User: Which surface of the bacterial outer membrane lipoprotein Blc does this nanobody cover?

Target: MSPAYPVLVALVWLTACASPMPQPLPTVGAVDLQRYAGTWYEIARLPNRFQSMCASDVRAHYAPEDGAIAVVNSCRTGDGKLERAEGVAHVVAGSAGSKLRVSFFRPFYGDYWILALDPDYRWVLVGEPAGRYAWVLARAPELDDATLARLLARADALGFARQAFVRTPHTGH

Starting nanobody: QLQLVESGGGLVQAGGSMRLSCAASRNIEDYGMGWHRQAPGKQRELVAKIFFDRTYYADSVKGRFTISRDNTKNTVYLQMNSLKVEDTAVYYCAAKTMFSPEDYWGQGTQVTVSS

This is the structural model for those sequences.
């Protein structure tokens, strides 16, 4: 007499967990990339693995050249070392400069969308359309709290995780 | 300093398969990783790259080679199938960070495909 054991049927959970981002994610109407060029200081970011070594002084430099944009990112590590990387950006056709594709390791590109831009080009909100990455950048290593709060509120309205933004320290004003 | 050590090379008959490994001395999760090869008398050429979930293959190996990684073992692999005599080369593992201009290279492993 063999004992019969019940066979447990494992339920396969098919969950479609999609956090909606606005589709399409709106960008600014047009960007003058010559005015956008130069140095931008990171004021705040959504945490990301690309910057895990960066302790402070996160900056980006953009220089238009020959149909592309030369990109230099830099930061200071926890032991005080200055690190830099060179990349390239290209304007997305038809975006009037509001959408870039950026690479530091070709042929892989990430989306760089200008979501809000000061009329005088003193600050910017940048993000990518899946909501994984976002930055607040400024021409100075500081940005007033009211402006930062407005930009973070705008990021929240666009579907970015506002509460996850971290402030970027700057040591060498 | 990141150190890279390749292994798994050797002699294989045409049509065969071989898997190369690249062991890294530290966590490689944030690195762009790749395989290059250099045949005798030729310049070093890209074979494959991996960055997070994205991969790239040279046309000469597409459909035959697969790059993958195991971040828990700090290791990158190159699975090579349907090997051809022209795949004979020294295979090098390479790594690049987004905040360093310098590439890191292993010392290479020989792959020889006999007819």
């Amino acid at each position: 007499m063999s004992p019969a054991y019940p066979v447990l049927v494992a339920l396969v959970w098919l969950t479609a967990c999609a956090s909606p981002m606005p589709q399409p994610l709106p960008t600014v109407g047009a960007v003058d990339l010559q005015r956008y060029a130069g140095t931008w200081y990171e004021i705040a970011r959504l945490p990301n693995r690309f910057q895990s070594m960066c302790a402070s002084d996160v900056r980006a430099h953009y220089a238009p050249e020959d149909g592309a944009i030369a990109v230099v990112n830099s930061c200071r590590t926890g032991d005080g070392k200055l690190e830099r990387a060179e990349g390239v950006a290209h304007v997305v056709a038809g975006s009037a400069g509001s959408k870039l594709r950026v690479s530091f390791f070709r042929p892989f590109y990430g989306d760089y969308w200008i979501l809000a831009l000061d009329p005088d080009y003193r600050w910017v909100l940048v993000g990518e359309p899946a909501g994984r990455y976002a930055w607040v950048l400024a021409r100075a290593p500081e940005l007033d709290d009211a402006t930062l709060a407005r930009l973070l509120a705008r990021a929240d309205a666009l579907g970015f995780a506002r509460q996850a933004f971290v402030r970027t320290p700057h040591t060498g004003h | 300093q990141l150190q890279l050590v390749e292994s798994g090379g050797g002699l294989v008959q045409a049509g065969g398969s071989m898997r190369l490994s690249c062991a890294a001395s530290r966590n490689i999760e944030d690195y762009g990783m790749g395989w290059h090869r250099q045949a005798p008398g030729k310049q070093r050429e890209l074979v494959a790259k991996i960055f997070f979930d994205r991969t790239y293959y040279a046309d000469s190996v597409k459909g035959r080679f697969t790059i993958s990684r195991d971040n828990t073992k700090n290791t990158v692999y190159l699975q090579m199938n349907s090997l051809k005599v022209e795949d004979t080369a020294v295979y090098y593992c390479a790594a690049k960070t987004m905040f360093s201009p310098e590439d890191y290279w292993g010392q290479g492993t020989q792959v020889t495909v006999s007819s």

Model: It covers Blc's loop stretches R49 to C54 and F104 to Y109, plus N73 to C75. Numbering is sequential along each chain, without an antibody scheme. Every structure and effect on binding here is computed rather than measured.

User: Binder R54 touches target F108 and Y109, M98 touches target F50 and F104, and T55 and P101 make little contact. Is R54W/T55Y/M98N/P101E enhancing, neutral or detrimental?

Model: Detrimental to predicted affinity, so the start remains the reference, the best design so far. No reliable pose emerges to explain why.

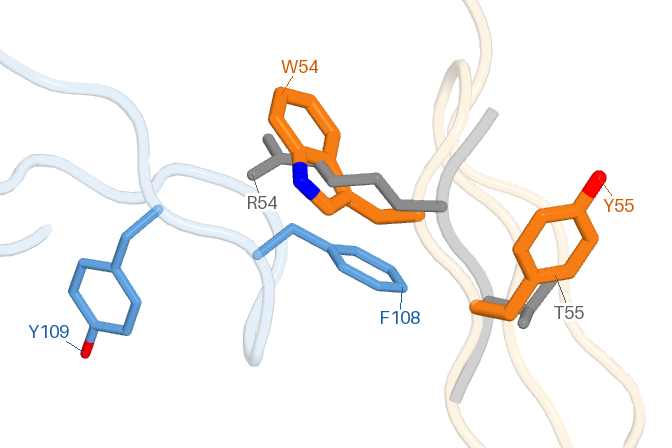
R54W and T55Y overlaid on the earlier pose near target F108 and Y109, with old side chains gray, new ones orange and target residues blue. These views use one predicted model apiece and draw its polar contacts as dashes; the text follows the consensus of the predictions, so the two can differ.

User: Binder F52 contacts target R49 and F50, Y56 target P107 and F108, and M98 and F99 the patch around target F50. Is F52G/Y56D/M98A/F99M harmful or helpful?

Model: Harmful, by prediction. Its placement is uncertain, but losing so much nonpolar surface may be the cost.

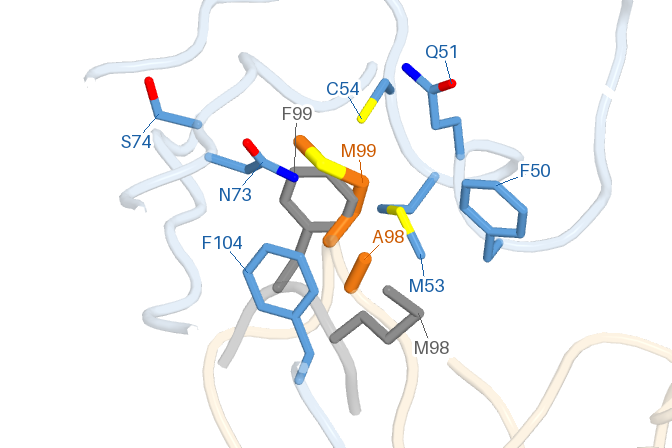
F99M and M98A near target F50, M53 and F104.

User: Binder E29, D30 and F52 touch target R49, while F99 spans target F50 and M53. Where does E29D/D30A/F52E/F99M stand?

Model: Ahead in the predictions, making it the reference. Binder D29 and E52 both form salt bridges with target R49, E52 hydrogen-bonds to target Y133, A30 reaches target F50, and M99 retains target M53. Better charge pairing may help, though no mutation is isolated.

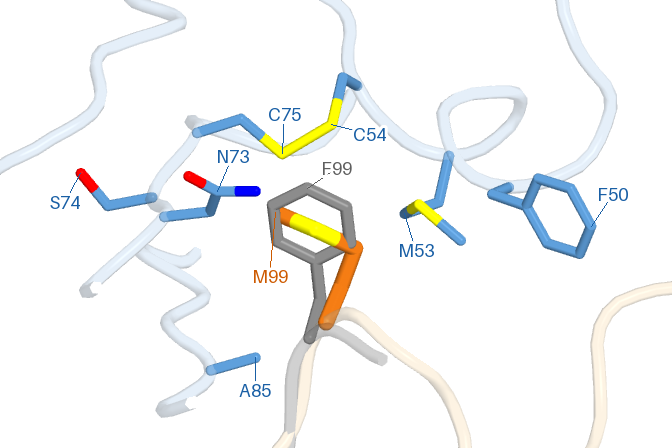
F99M near target M53, N73 and C75.

User: Binder M99 rests against target M53 and N73 to C75. Does M99D reduce affinity?

Model: Yes, predicted affinity falls. Aspartate keeps target M53 and gains a backbone hydrogen bond to R84, but loses the other packing. A short, charged group probably suits this patch poorly.

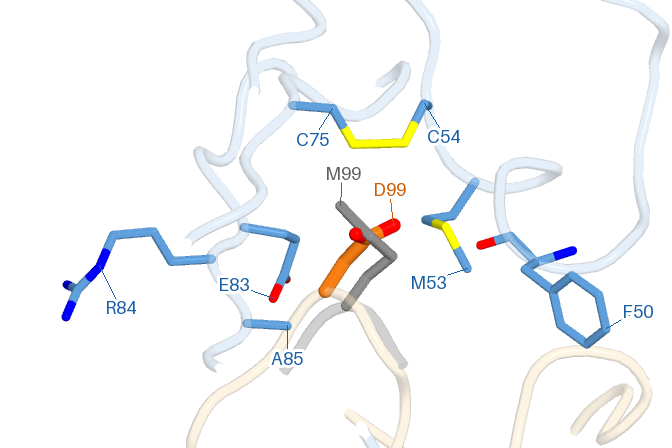
M99D near target M53, C75 and R84.

User: Binder D29 pairs with target R49, and G32 grazes target F105. Does D29E/G32Q bind more tightly?

Model: No, predicted binding is far weaker, with no dependable pose. The start accommodates E29, so crowding by glutamine is the likelier cause.

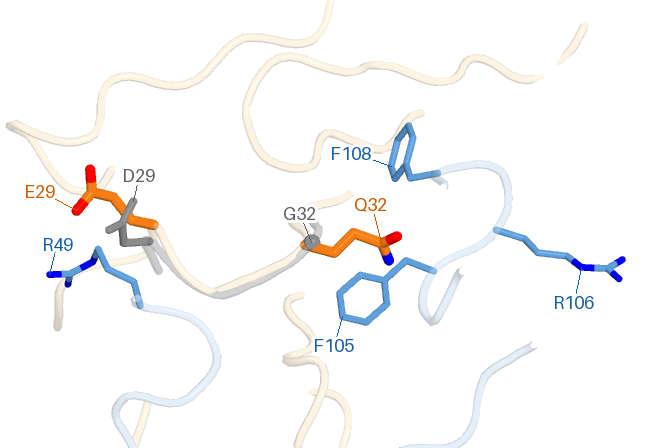
D29E and G32Q near target R49 and F105.

User: Binder K96 lies against target F105, and M98 against target F50 and F104. Does K96F/M98L weaken binding?

Model: Yes, sharply in the model. Without a trustworthy pose, the two effects cannot be separated.

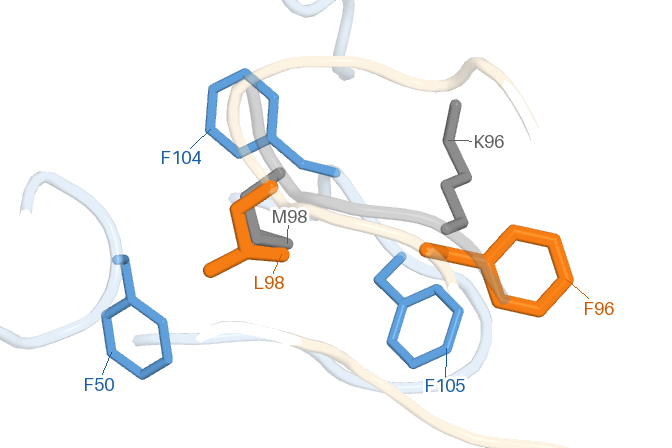
M98L and K96F near target F50, F104 and F105.

User: Binder D29 has a salt bridge to target R49, and T55 skims target F108. How would you classify D29I/T55R?

Model: Detrimental, as computed. Binder I29 still touches target R49 but loses the salt bridge and backbone hydrogen bond, and A30 leaves target F50. These losses may explain it, since binder R55 adds little.

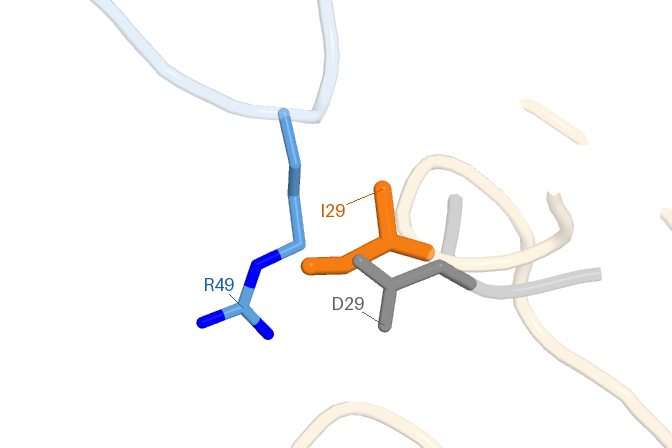
D29I beside target R49.

User: Binder R54 contacts target F108 and hydrogen-bonds to the Y109 backbone. Does R54K help or harm?

Model: Neither; it is predicted to be roughly neutral, and R54 stays. Lysine makes both contacts, probably because it is another long, positive hydrogen-bond donor.

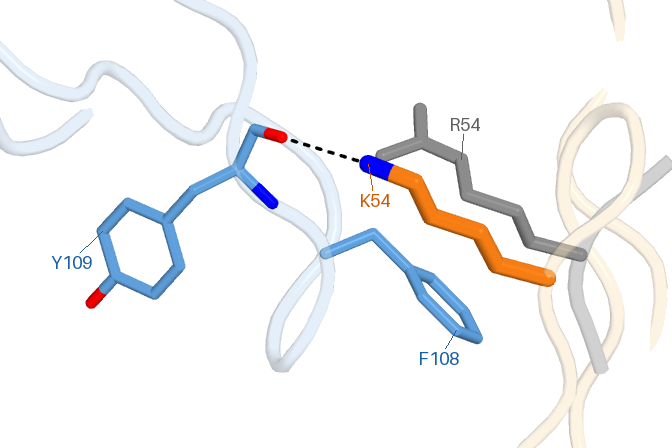
R54K beside target F108 and Y109.

User: Binder Y56 covers target P107 and F108. Where does Y56F rank?

Model: Level with the reference in predicted binding, so Y56 stays. Phenylalanine covers the same residues, suggesting that the hydroxyl contributes little.

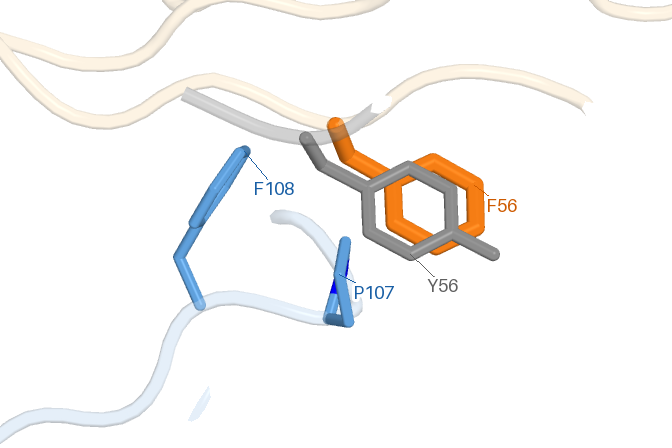
Y56F beside target P107 and F108.

User: Binder I50 brushes target F105 and F108, and R54 bonds to target Y109. Does I50L/R54L reduce affinity?

Model: Yes, a large drop is predicted, with no settled pose. Leucine's side chain cannot replace arginine's hydrogen bond, although I50L may also contribute.

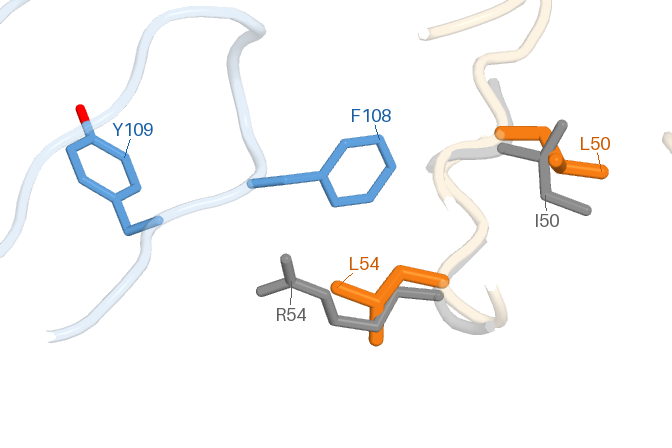
R54L and I50L near target F108 and Y109.

User: Binder G32 only just reaches target F105. Does G32F bind more tightly?

Model: No, modelled binding is far weaker. The mutant cannot be placed reliably, but the result suggests little room for a side chain here.

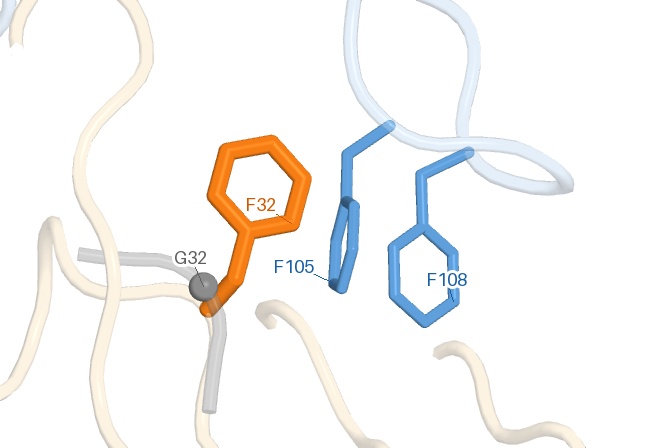
G32F near target F105 and F108.

User: Binder P101 hardly contacts target R84. Does P101S weaken binding?

Model: No, it greatly strengthens predicted binding and is carried forward. Binder S101 pairs backbone to backbone with target R84, and S100 gains a hydrogen bond to target E83. Replacing proline frees an amide and relaxes the loop, plausibly letting it align with this strand.

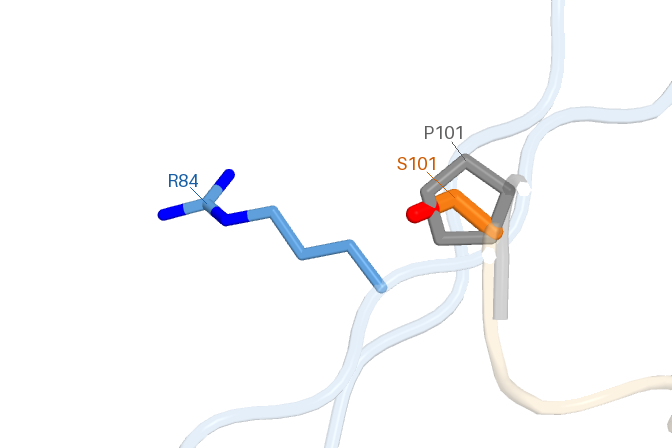
P101S beside target R84.

User: Binder F51 touches target F50, F105 and F108, and M98 touches target F50, F104 and F105. Is F51L/M98L enhancing, neutral or detrimental?

Model: Enhancing, by prediction, and both mutations are kept. Binder L51 retains its partners, L98 holds target F50 and F104, and E52 regains a hydrogen bond to target Y133, while binder D29 and A30 lose contacts. Leucines may fit better among the rings, but the contacts do not settle it.

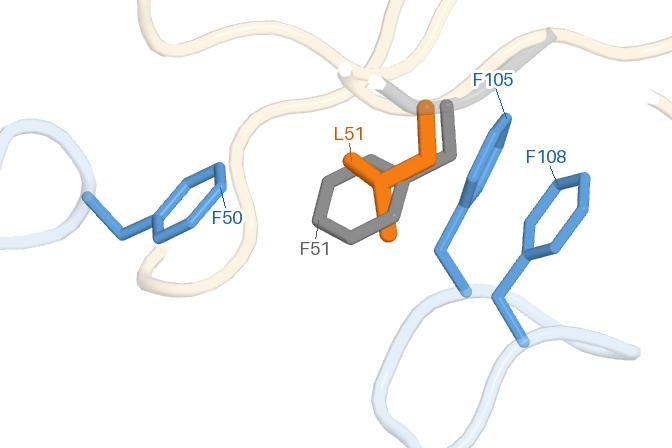
F51L among target F50, F105 and F108.

User: Binder M99 meets target M53, C54 and N73 to C75, while binder D103 has no steady partner. Is M99Q/D103Y harmful or helpful?

Model: Helpful in the model, so this becomes the reference. Binder Q99 keeps target M53 and C54 and pairs with the R84 backbone. Binder Y103 and L98 reach target F105, and K96 bonds to target F104's backbone. Strand pairing, aromatic packing or both could be responsible.

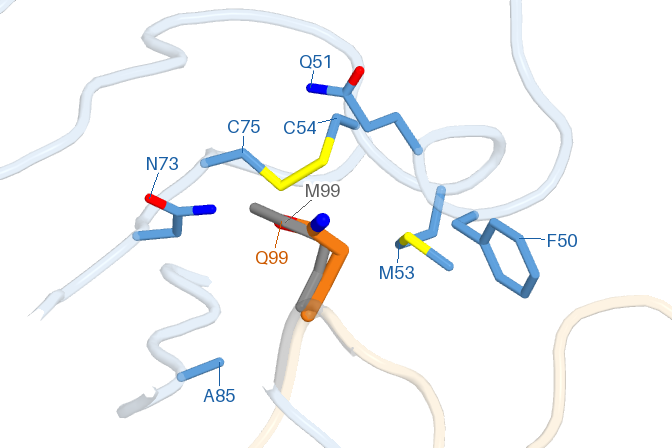
M99Q near target M53 and C54.

User: Binder E52 pairs with target R49, and S101 with target R84. Where does E52R/S101M stand?

Model: Behind the reference, as predicted. Binder R52 loses the salt bridge and Q99 its backbone bond, although D29 regains a bridge and M101 adds packing against target A85 and E86. Repulsion from target R49 is a plausible cause.

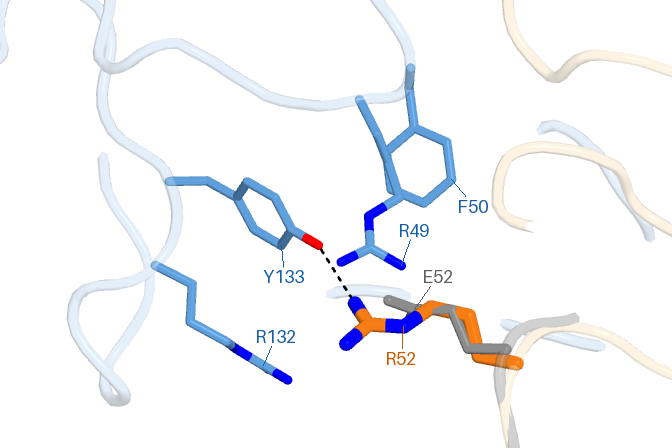
E52R near target R49, F50 and Y133.

User: Binder S100 hydrogen-bonds to target E83. Does S100Y reduce affinity?

Model: Yes, computed affinity drops steeply. Tyrosine touches target M53, C54, N73 to C75 and E83, but the hydrogen bond disappears, as does binder K96's bond to target F104. The ring may displace the loop despite its extra contacts.

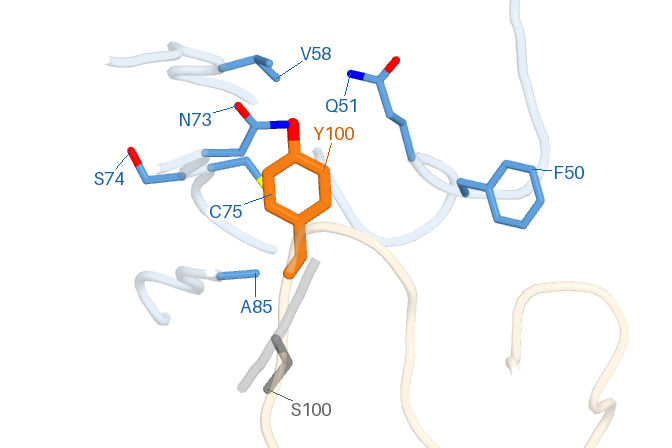
S100Y near target N73, S74 and C75.

User: Binder D29 now grazes target R49, G32 and M33 graze target F105, and S101 bonds to target R84. Does D29Y/G32I/M33L/S101E bind more tightly?

Model: No, it is expected to bind far more weakly. Binder Y29 bonds to target R49, and E101 trades target R84 for A85 and E86. Binder I32 meets target F105 while binder L51 and L98 lose it, suggesting crowding, though the mutations cannot be disentangled.

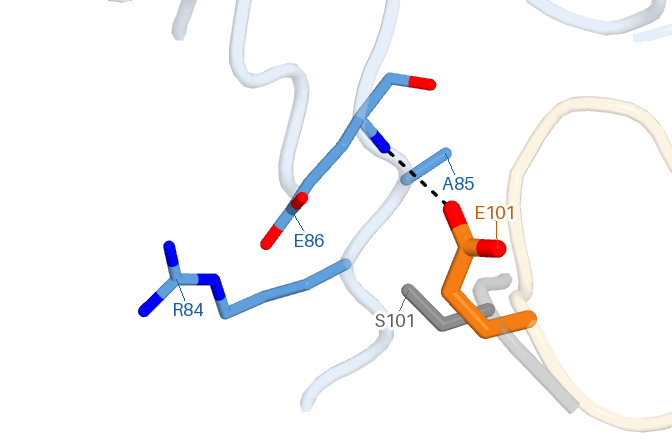
S101E beside target R84, A85 and E86.

User: Binder L51 and Y56 touch target F108, Q99 touches target M53, C54 and R84, and E102 skims target K81. Does L51M/Y56E/Q99D/E102Y weaken binding?

Model: Yes, predicted binding suffers greatly, and no convincing pose results. Placing acids against nonpolar patches may be to blame.

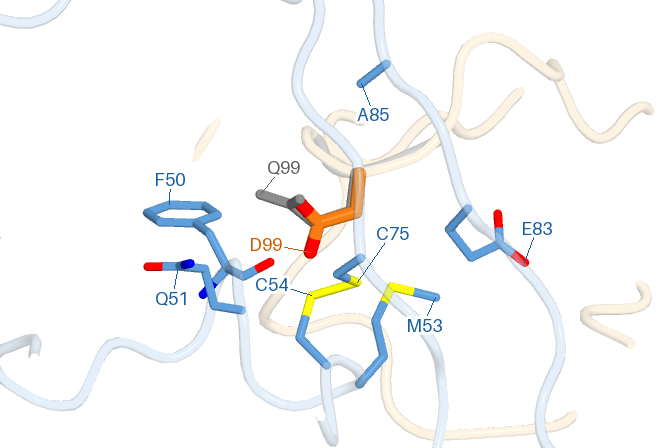
Q99D near target M53, C54 and E83.

User: Which design is best overall?

Model: The one carrying E29D, D30A, F51L, F52E, M98L, F99Q, P101S and D103Y, predicted to bind far better than the start.

Final nanobody: QLQLVESGGGLVQAGGSMRLSCAASRNIDAYGMGWHRQAPGKQRELVAKILEDRTYYADSVKGRFTISRDNTKNTVYLQMNSLKVEDTAVYYCAAKTLQSSEYYWGQGTQVTVSS

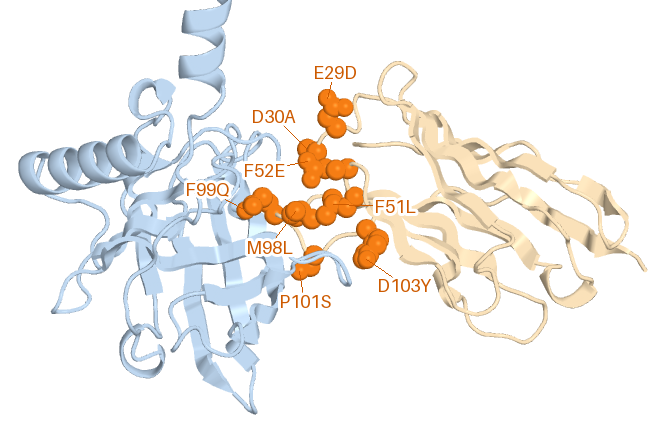
The final complex, with the target pale blue, the binder pale orange and side chains that differ from the start as orange spheres.

User: What does this target want from a binder?

Model: The predictions favor nonpolar cover for target F50, F104, F105 and F108, supplied by binder leucines at 51 and 98 and aromatic rings at 56 and 103. Long, positive binder side chains at 49, 54 and 96 add hydrogen bonds to the target's loop backbone, and an acid at binder 52 complements target R49.

They also favor a binder loop that can pair with the target's E83 and R84 strand, with glutamine at 99 and serines at 100 and 101. P101S gives the clearest gain from a single mutation.

In the binder, they disfavor proline at 101, bulk at 32 or 100, and aspartate at 99. Combined mutants also suggest avoiding a positive charge at 52, a nonpolar replacement at 54 and an acid at 56.